Mutating a minibinder against bacterial 8-oxo-dGTP diphosphatase

A glutamate near the end of a helix marks this site on a bacterial 8-oxo-dGTP diphosphatase, and both helices of a 66-residue minibinder meet it in the starting model. Every structure here is computed, and every statement about binding is a prediction drawn from a modeled interface, with nothing measured.

Target sequence: MARAYARRVPYAPVLTTLAYVVRDGQVLMCHRIARDTDEQYGKWNGLGGKLEQSEDAAAGIIRELAEEAGIVPTAMTLRGTLNWPGFSGPDGHVFGLVFLVTAFEGEPPQRNVEGELRWVPLEDLMDLDMWEGDRHFLPLLFDDDPRPFHAVIPYAAGRPTGVTVTRL

Starting binder, the first parent sequence: SLEEQRRENKIRLMDLAKQLRALYQAFGENLGDEEKVAEIEAAIEEVKRQIRETLERLGEIAYRMQ

In silico complex, binder last:
């Protein structure tokens, strides 16, 4: 049986959005405790998820915040981008668009189906049990450099193996 | 008018977000009752579907207004 030549496959990560909602010096975080089979079980995350085919990044953030936290953003900024090659295994890549949300309508519930929603003071964020890779970009999210960050955080075996950051 | 439709859909979105907050409250209050949780999860998914429809309409309106 003849096979076609192997073709170079474009880099095709899963596109995601991340939203860090800020109010009164606190960040809205999700504590993932719904399912102990969740690979994120017990971890603290920002809000967000996979971008859908018909969405731009803003539409995706609006949908995710409405769905996960019952809020509608009214002011937000693109804070940076993250490329996570290997995040979900050797062929599982993720690319994230990171937003700061500084104003919104509505009030988040104490939980959603994934876990608890908590307002965490900025000074306490780094004390949370989070993915190791998140520790590399969270300080950039809230630092005093106004330029968006752009980072590559490659993963192997569930752990980051490096960090490269650019600002323009 | 397109402006009226946009306003109506934004109001709809806020109403759906309020409904979802109430459903998440009910979800948390009924953990341990698997039948009740399944009913609440189904209601959550229906509200999420309506949120997606509302956002799709808002996107179409925004395109037509430019």
């Amino acid at each position: 049986m003849a096979r076609a030549y192997a073709r170079r496959v474009p880099y095709a990560p899963v596109l995601t959005t991340l939203a860090y909602v800020v109010r009164d010096g606190q960040v809205l975080m999700c504590h993932r405790i719904a399912r102990d089979t969740d690979e994120q079980y017990g971890k603290w995350n920002g809000l967000g998820g996979k971008l859908e085919q018909s969405e731009d990044a803003a539409a995706g953030i609006i949908r995710e915040l409405a769905e996960e936290a019952g809020i509608v953003p009214t002011a937000m900024t693109l804070r940076g981008t993250l490329n996570w090659p290997g995040f979900s295994g050797p062929d599982g890549h993720v690319f994230g668009l990171v937003f700061l949300v500084t104003a919104f309508e509505g009030e988040p519930p104490q939980r959603n189906v994934e876990g608890e929603l908590r307002w965490v003071p900025l000074e306490d964020l780094m004390d949370l049990d989070m993915w190791e890779g998140d520790r590399h970009f969270l300080p950039l999210l809230f630092d005093d450099d106004p330029r968006p960050f752009h980072a590559v955080i490659p993963y192997a075996a569930g752990r980051p193996t490096g960090v490269t950051v650019t600002r323009l | 008018s397109l402006e009226e439709q946009r306003r109506e859909n934004k109001i709809r979105l806020m109403d759906l977000a309020k409904q979802l907050r109430a459903l998440y409250q009910a979800f948390g209050e009924n953990l341990g009752d698997e039948e009740k949780v399944a009913e609440i999860e189904a209601a959550i998914e229906e509200v999420k579907r309506q949120i997606r429809e509302t956002l799709e309409r808002l996107g179409e309106i925004a395109y037509r207004m430019q």

Design 1 makes R21G and Y24E in the binder's first helix. Arg21 hydrogen-bonds to the backbone of target Glu107 and touches Pro109. Tyr24 hydrogen-bonds to the backbone of target Glu67, the central glutamate, and lies against the target loop at Pro109, Arg111, Asn112 and Val113. Computed binding drops sharply, and no reliable pose emerges. The pair probably strips away loop packing while adding negative charge beside target glutamates.

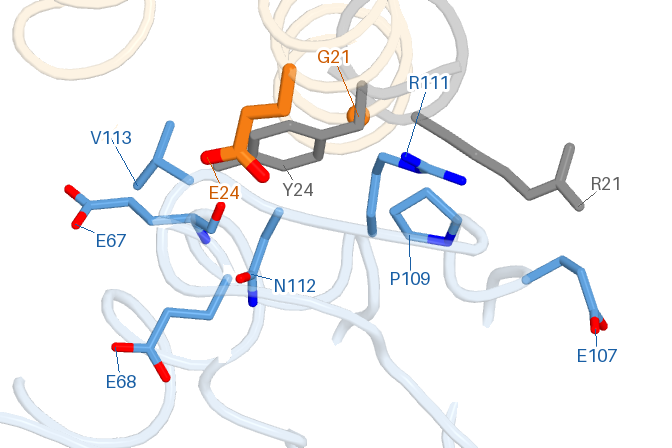
R21G and Y24E with target Glu67, Glu107 and Pro109, showing old side chains in gray, new ones in orange and target residues in blue. In every panel, a dashed line is a polar contact in that particular model; the text follows the consensus of the predictions, so the two can differ.

Design 2 combines L20R and F27W. Leu20 rests on target Glu67, and Phe27 on target Arg111 and Val113. Predicted binding falls steeply. The binder cannot be placed with confidence, so contacts offer no explanation, though either larger side chain might crowd the interface.

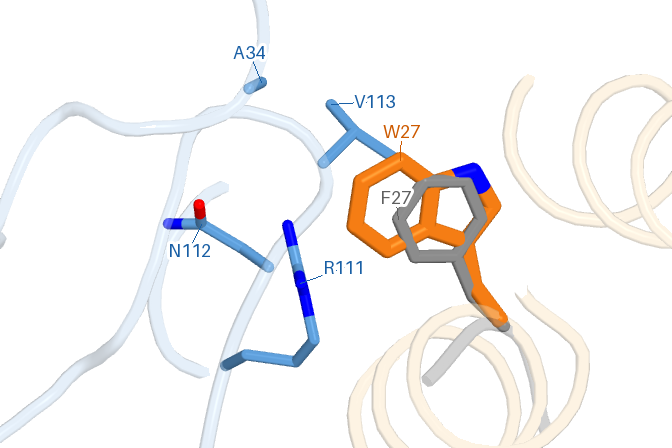
F27W with target Arg111, Asn112 and Val113.

Design 3 carries Y24F, removing the hydroxyl of the tyrosine bonded to target Glu67, and G28V, where glycine grazes target Arg111. Computed binding goes down. Phe24 keeps most loop contacts and Val28 meets target Arg111, but the hydrogen bonds from binder positions 24 and 21 both disappear, which may explain the loss.

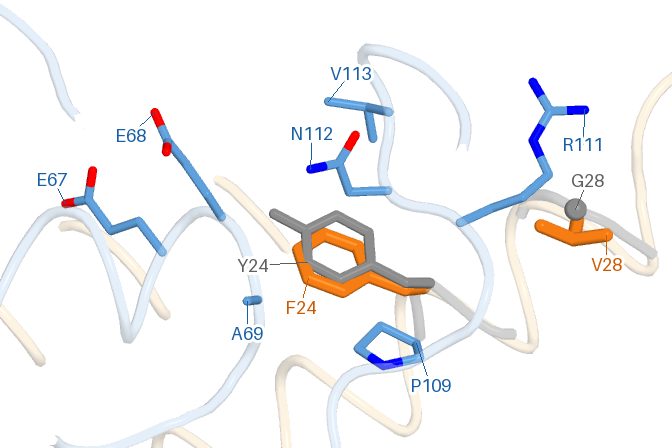
Y24F and G28V with target Glu67, Pro109 and Arg111.

Design 4 introduces A17F and R21K. Ala17 touches only target Gly70, while Arg21 reaches target Glu107 and Pro109. Computed binding goes up, and this becomes the parent sequence. Phe17 spreads over target Ala66, Gly70, Ile71 and Val72, and Lys21 retains only target Pro109. Binder Lys10 and Glu41 gain salt bridges to target Glu105 and Arg35, respectively, while binder Met14 and Ile51 lose packing. The ring plausibly fills space left by the target's small alanine and glycine, although neither mutation is tested alone.

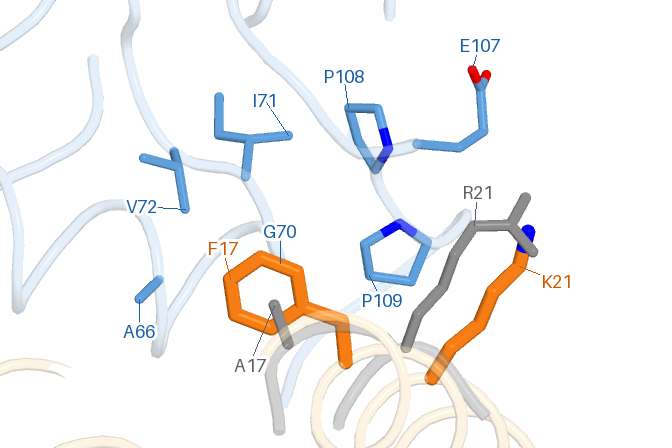
A17F and R21K with target Ala66, Gly70, Val72 and Pro109.

Design 5 pairs K10E, at the salt bridge to target Glu105, with F27Q, at a ring touching target Val113. The result is a large fall in predicted binding, with no dependable pose. Charge repulsion and lost hydrophobic contact could both contribute.

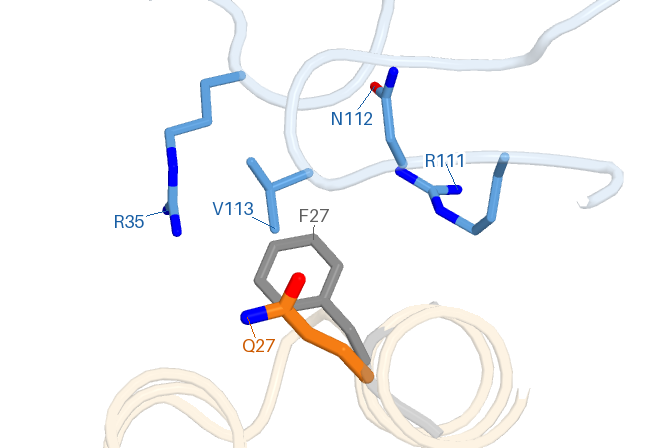
F27Q with target Arg111 and Val113.

Design 6 makes Y24N and L31I. Tyr24 spans target Glu67 and the target loop, whereas Leu31, between the binder's helices, just brushes target Arg111. Computed binding goes far down. Asn24 keeps only target Arg111 and Asn112, and Ile31 finds target Ala34. Asparagine seems too short to replace the ring.

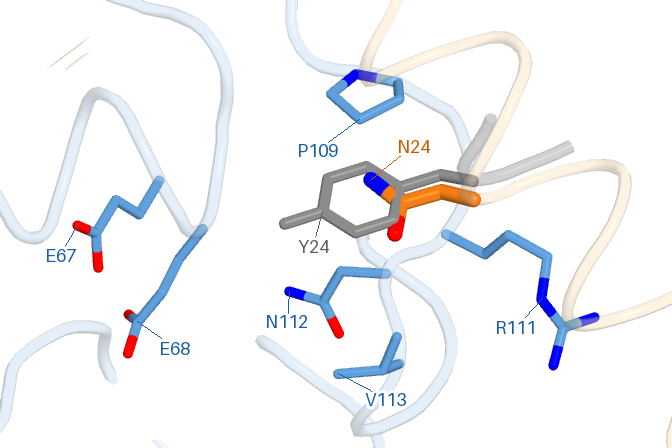
Y24N with target Glu67, Pro109, Arg111 and Asn112.

In design 7, K10Y and K21I replace the lysines that contact target Glu105 and Pro109, respectively. Modeled binding declines heavily, and the binder's placement is uncertain. Removing two positive charges may be costly against this glutamate-rich surface.

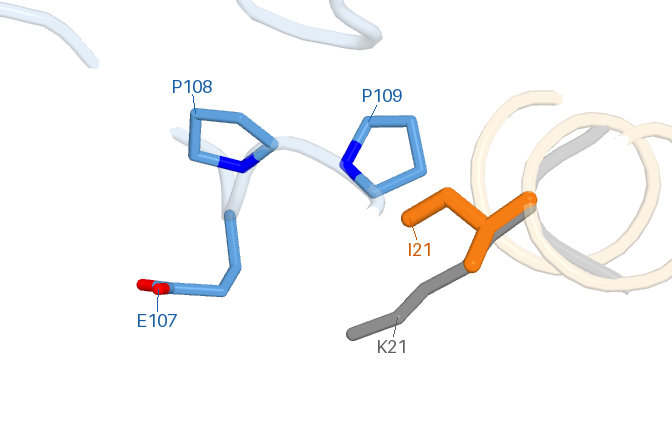
K21I with target Glu107, Pro108 and Pro109.

Design 8 brings I40V and G59F to the second helix, where neither original residue holds a steady target contact. Computed binding rises, and both mutations join the parent sequence. Val40 still has no lasting contact, but Phe59 now lies on target Ala59 and Ile62. This added hydrophobic packing is the likelier cause, though the mutations are not separated.

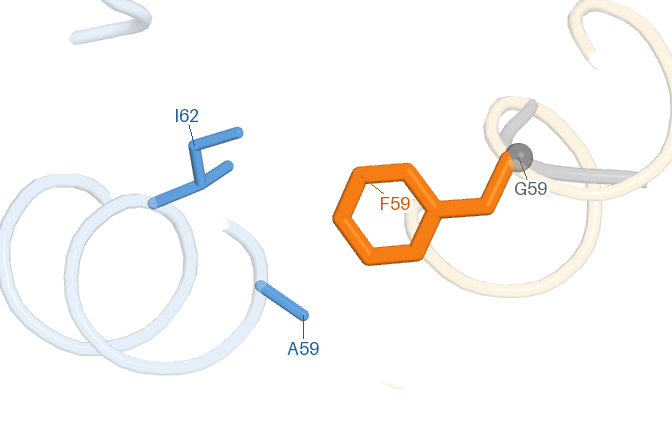
G59F with target Ala59 and Ile62.

Design 9 applies L20R and K48R to two residues that lean on target Glu67. Predicted binding drops a long way. The binder adopts a different pose, with Arg20 against target Asp144 and Arg48 hydrogen-bonded to that residue's backbone and touching target Asp145. Despite their complementary charge, the two arginines may fit poorly around Glu67.

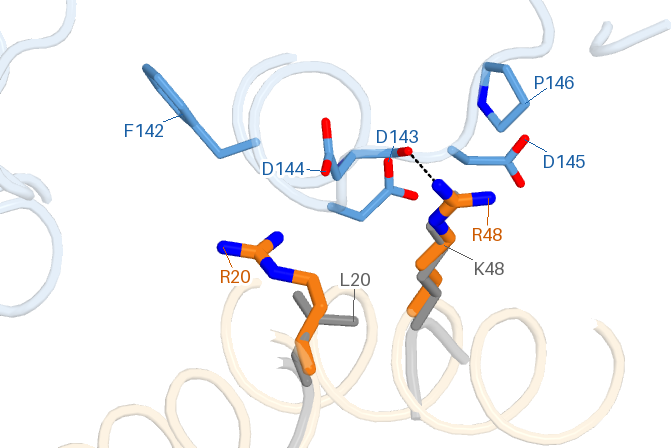
L20R and K48R with target Asp144 and Asp145.

Design 10 tests E41D and K48F. Glu41 has no persistent target contact in the current parent sequence, and Lys48 lies along target Glu67. Computed binding goes down sharply, leaving no trustworthy pose. A rigid, uncharged ring is probably a poor substitute for flexible lysine beside a glutamate.

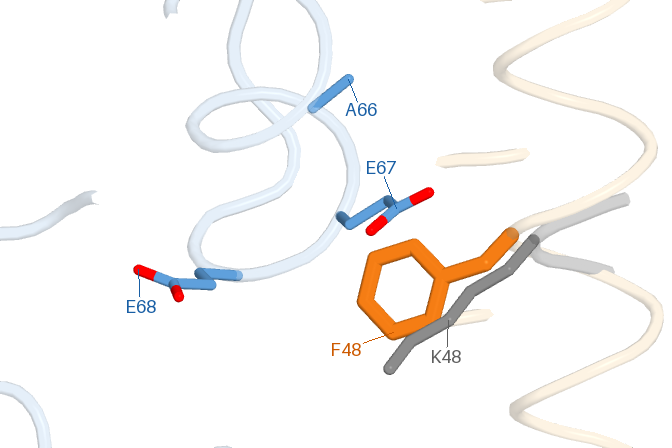
K48F with target Ala66, Glu67 and Glu68.

Design 11 makes I44T and I51L, at isoleucines that skim target Val113 and Ala66, respectively. Predicted binding decreases. Thr44 has no steady contact and Leu51 still skims target Ala66, so the contacts explain little. Packing between the binder's own helices may suffer.

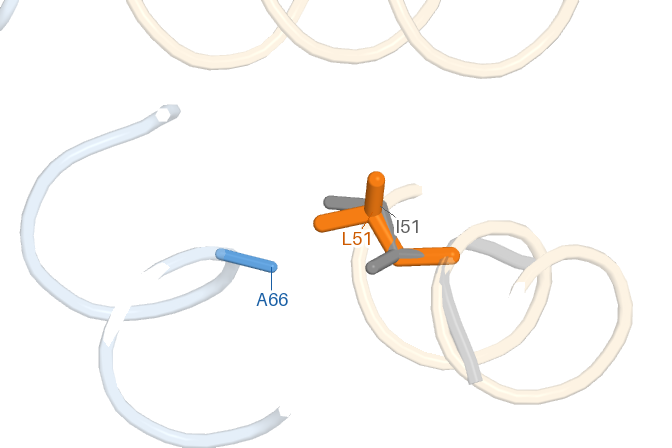
I51L with target Ala66.

Design 12 joins L20M with L55F. Leu20 sits on target Glu67, and Leu55 on target Ile62 and Arg63. A large drop in computed binding follows. Met20 hardly reaches target Glu67, and Phe55 trades target Arg63 for Ala66. Binder Leu13 and Phe59 also lose target Val72 and Ala59, respectively, suggesting that the new side chains disturb how the helices sit.

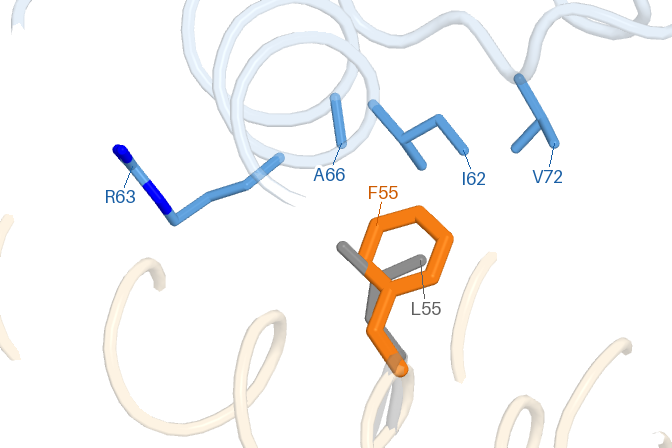
L55F with target Ile62, Arg63 and Ala66.

Design 13 has L20F, at the leucine against target Glu67, and E41K, at a glutamate without a steady partner. Modeled binding is much lower, and no clear pose forms. A ring may be too bulky at position 20, but the charge reversal could also matter.

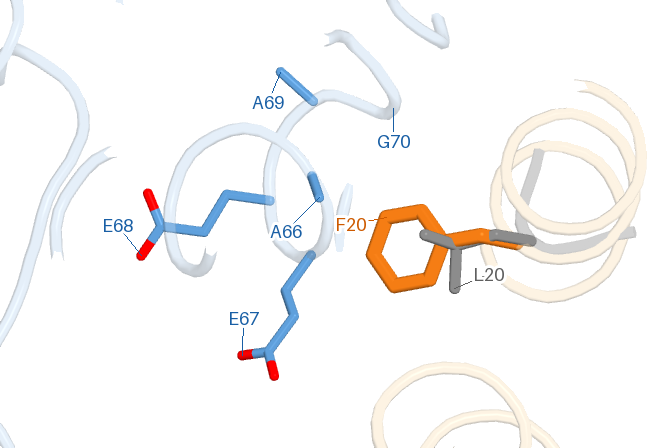
L20F with target Ala66, Glu67 and Gly70.

Design 14 changes two neighbors of target Glu67 through L20E and K48G. Computed binding plunges, and the pose is unresolved. Glu20 would likely repel that glutamate, while Gly48 removes a positive charge and may loosen the helix.

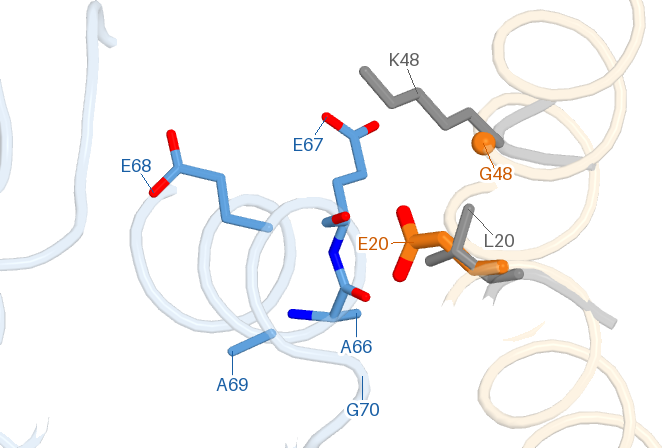
L20E and K48G with target Ala66, Glu67 and Glu68.

Design 15 makes F17L and F27E. Phe17 covers target Ala66, Gly70, Ile71 and Val72, and Phe27 meets target Arg111 and Val113. Predicted binding goes down. Leu17 misses target Val72 and Glu27 only grazes target Val113, although binder Lys21 gains target Pro108. Reduced nonpolar coverage is a likely reason.

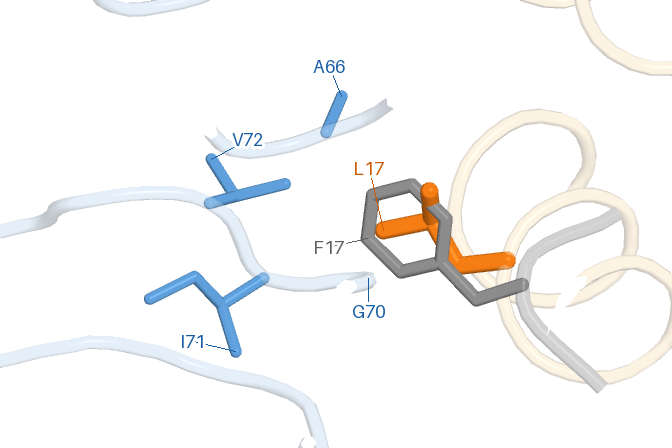
F17L with target Ala66, Gly70, Ile71 and Val72.

Design 16 combines Y24V and R52Q. Tyr24 links target Glu67 to the target loop, and Arg52 forms salt bridges with target Glu52 and Glu67 while lying against the like-charged Arg63. Computed binding falls far, with no convincing pose. Valine presumably lacks the ring's reach, and neutral glutamine cannot form the salt bridges.

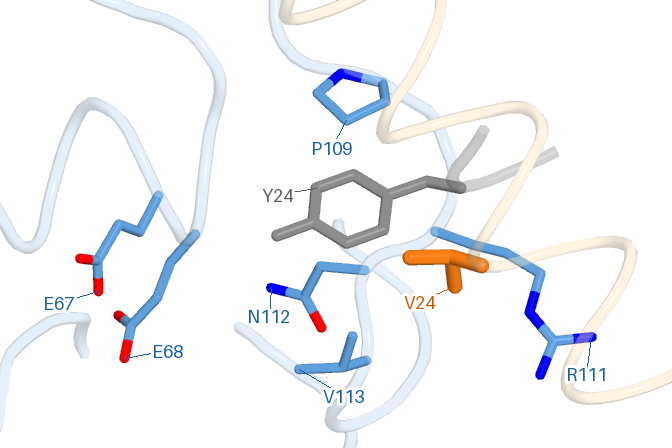
Y24V with target Glu67, Pro109 and Val113.

Design 17 carries K21R and Y24F. Lys21 touches target Pro109, and Tyr24 bonds to the backbone of target Glu67. Computed binding holds about level, and the parent sequence stays. Phe24 loses that bond but keeps all four loop contacts, while Arg21 hydrogen-bonds to the backbones of target Glu107 and Pro108. These bonds may offset the missing hydroxyl, which would fit design 3, where both positions lose theirs. Alternatively, the hydroxyl matters little and G28V causes that earlier decline.

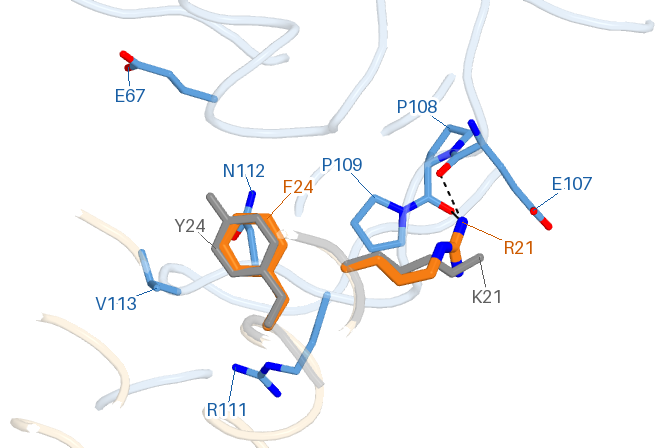
K21R and Y24F with target Glu67, Glu107, Pro108 and Pro109.

The best overall is design 8, carrying A17F, R21K, I40V and G59F. Its computed binding is far above that of the start, and its interface is predicted with confidence.

Final sequence: SLEEQRRENKIRLMDLFKQLKALYQAFGENLGDEEKVAEVEAAIEEVKRQIRETLERLFEIAYRMQ

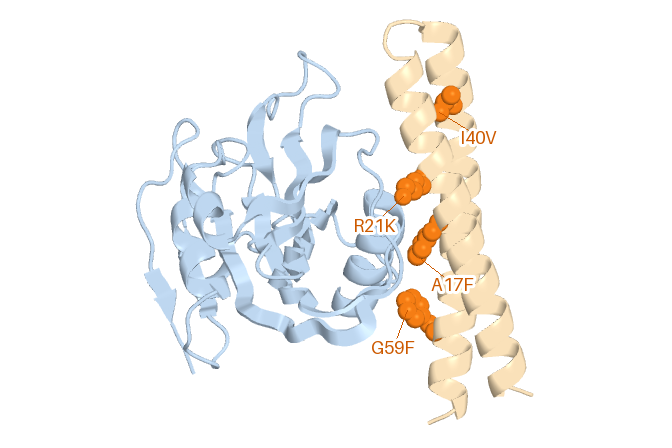
The final complex, with the target in pale blue, the binder in pale orange and the side chains changed from the start as orange spheres.

On the binder's first helix, the predictions favor a row of aromatic residues: Phe17 over target Ala66 and Gly70 to Val72, Tyr24 between target Glu67 and the Pro109 to Val113 loop, and Phe27 on target Arg111 and Val113. Phenylalanine can serve at 24 alongside Arg21 in the final background. Position 21 suits lysine or arginine near target Pro109, and Leu13 covers target Val72.

Around target Glu67, they favor binder Leu20, Lys48 and the salt-bridging Arg52, with Leu55 and Phe59 extending hydrophobic contact over target Ile62. They disfavor small or acidic residues at 24, polar residues at 27, charged or bulkier replacements at 20, rings at 48 or 55, and loss of positive charge facing the target's glutamates. Because all mutations come in pairs, each preference for a single position remains an inference.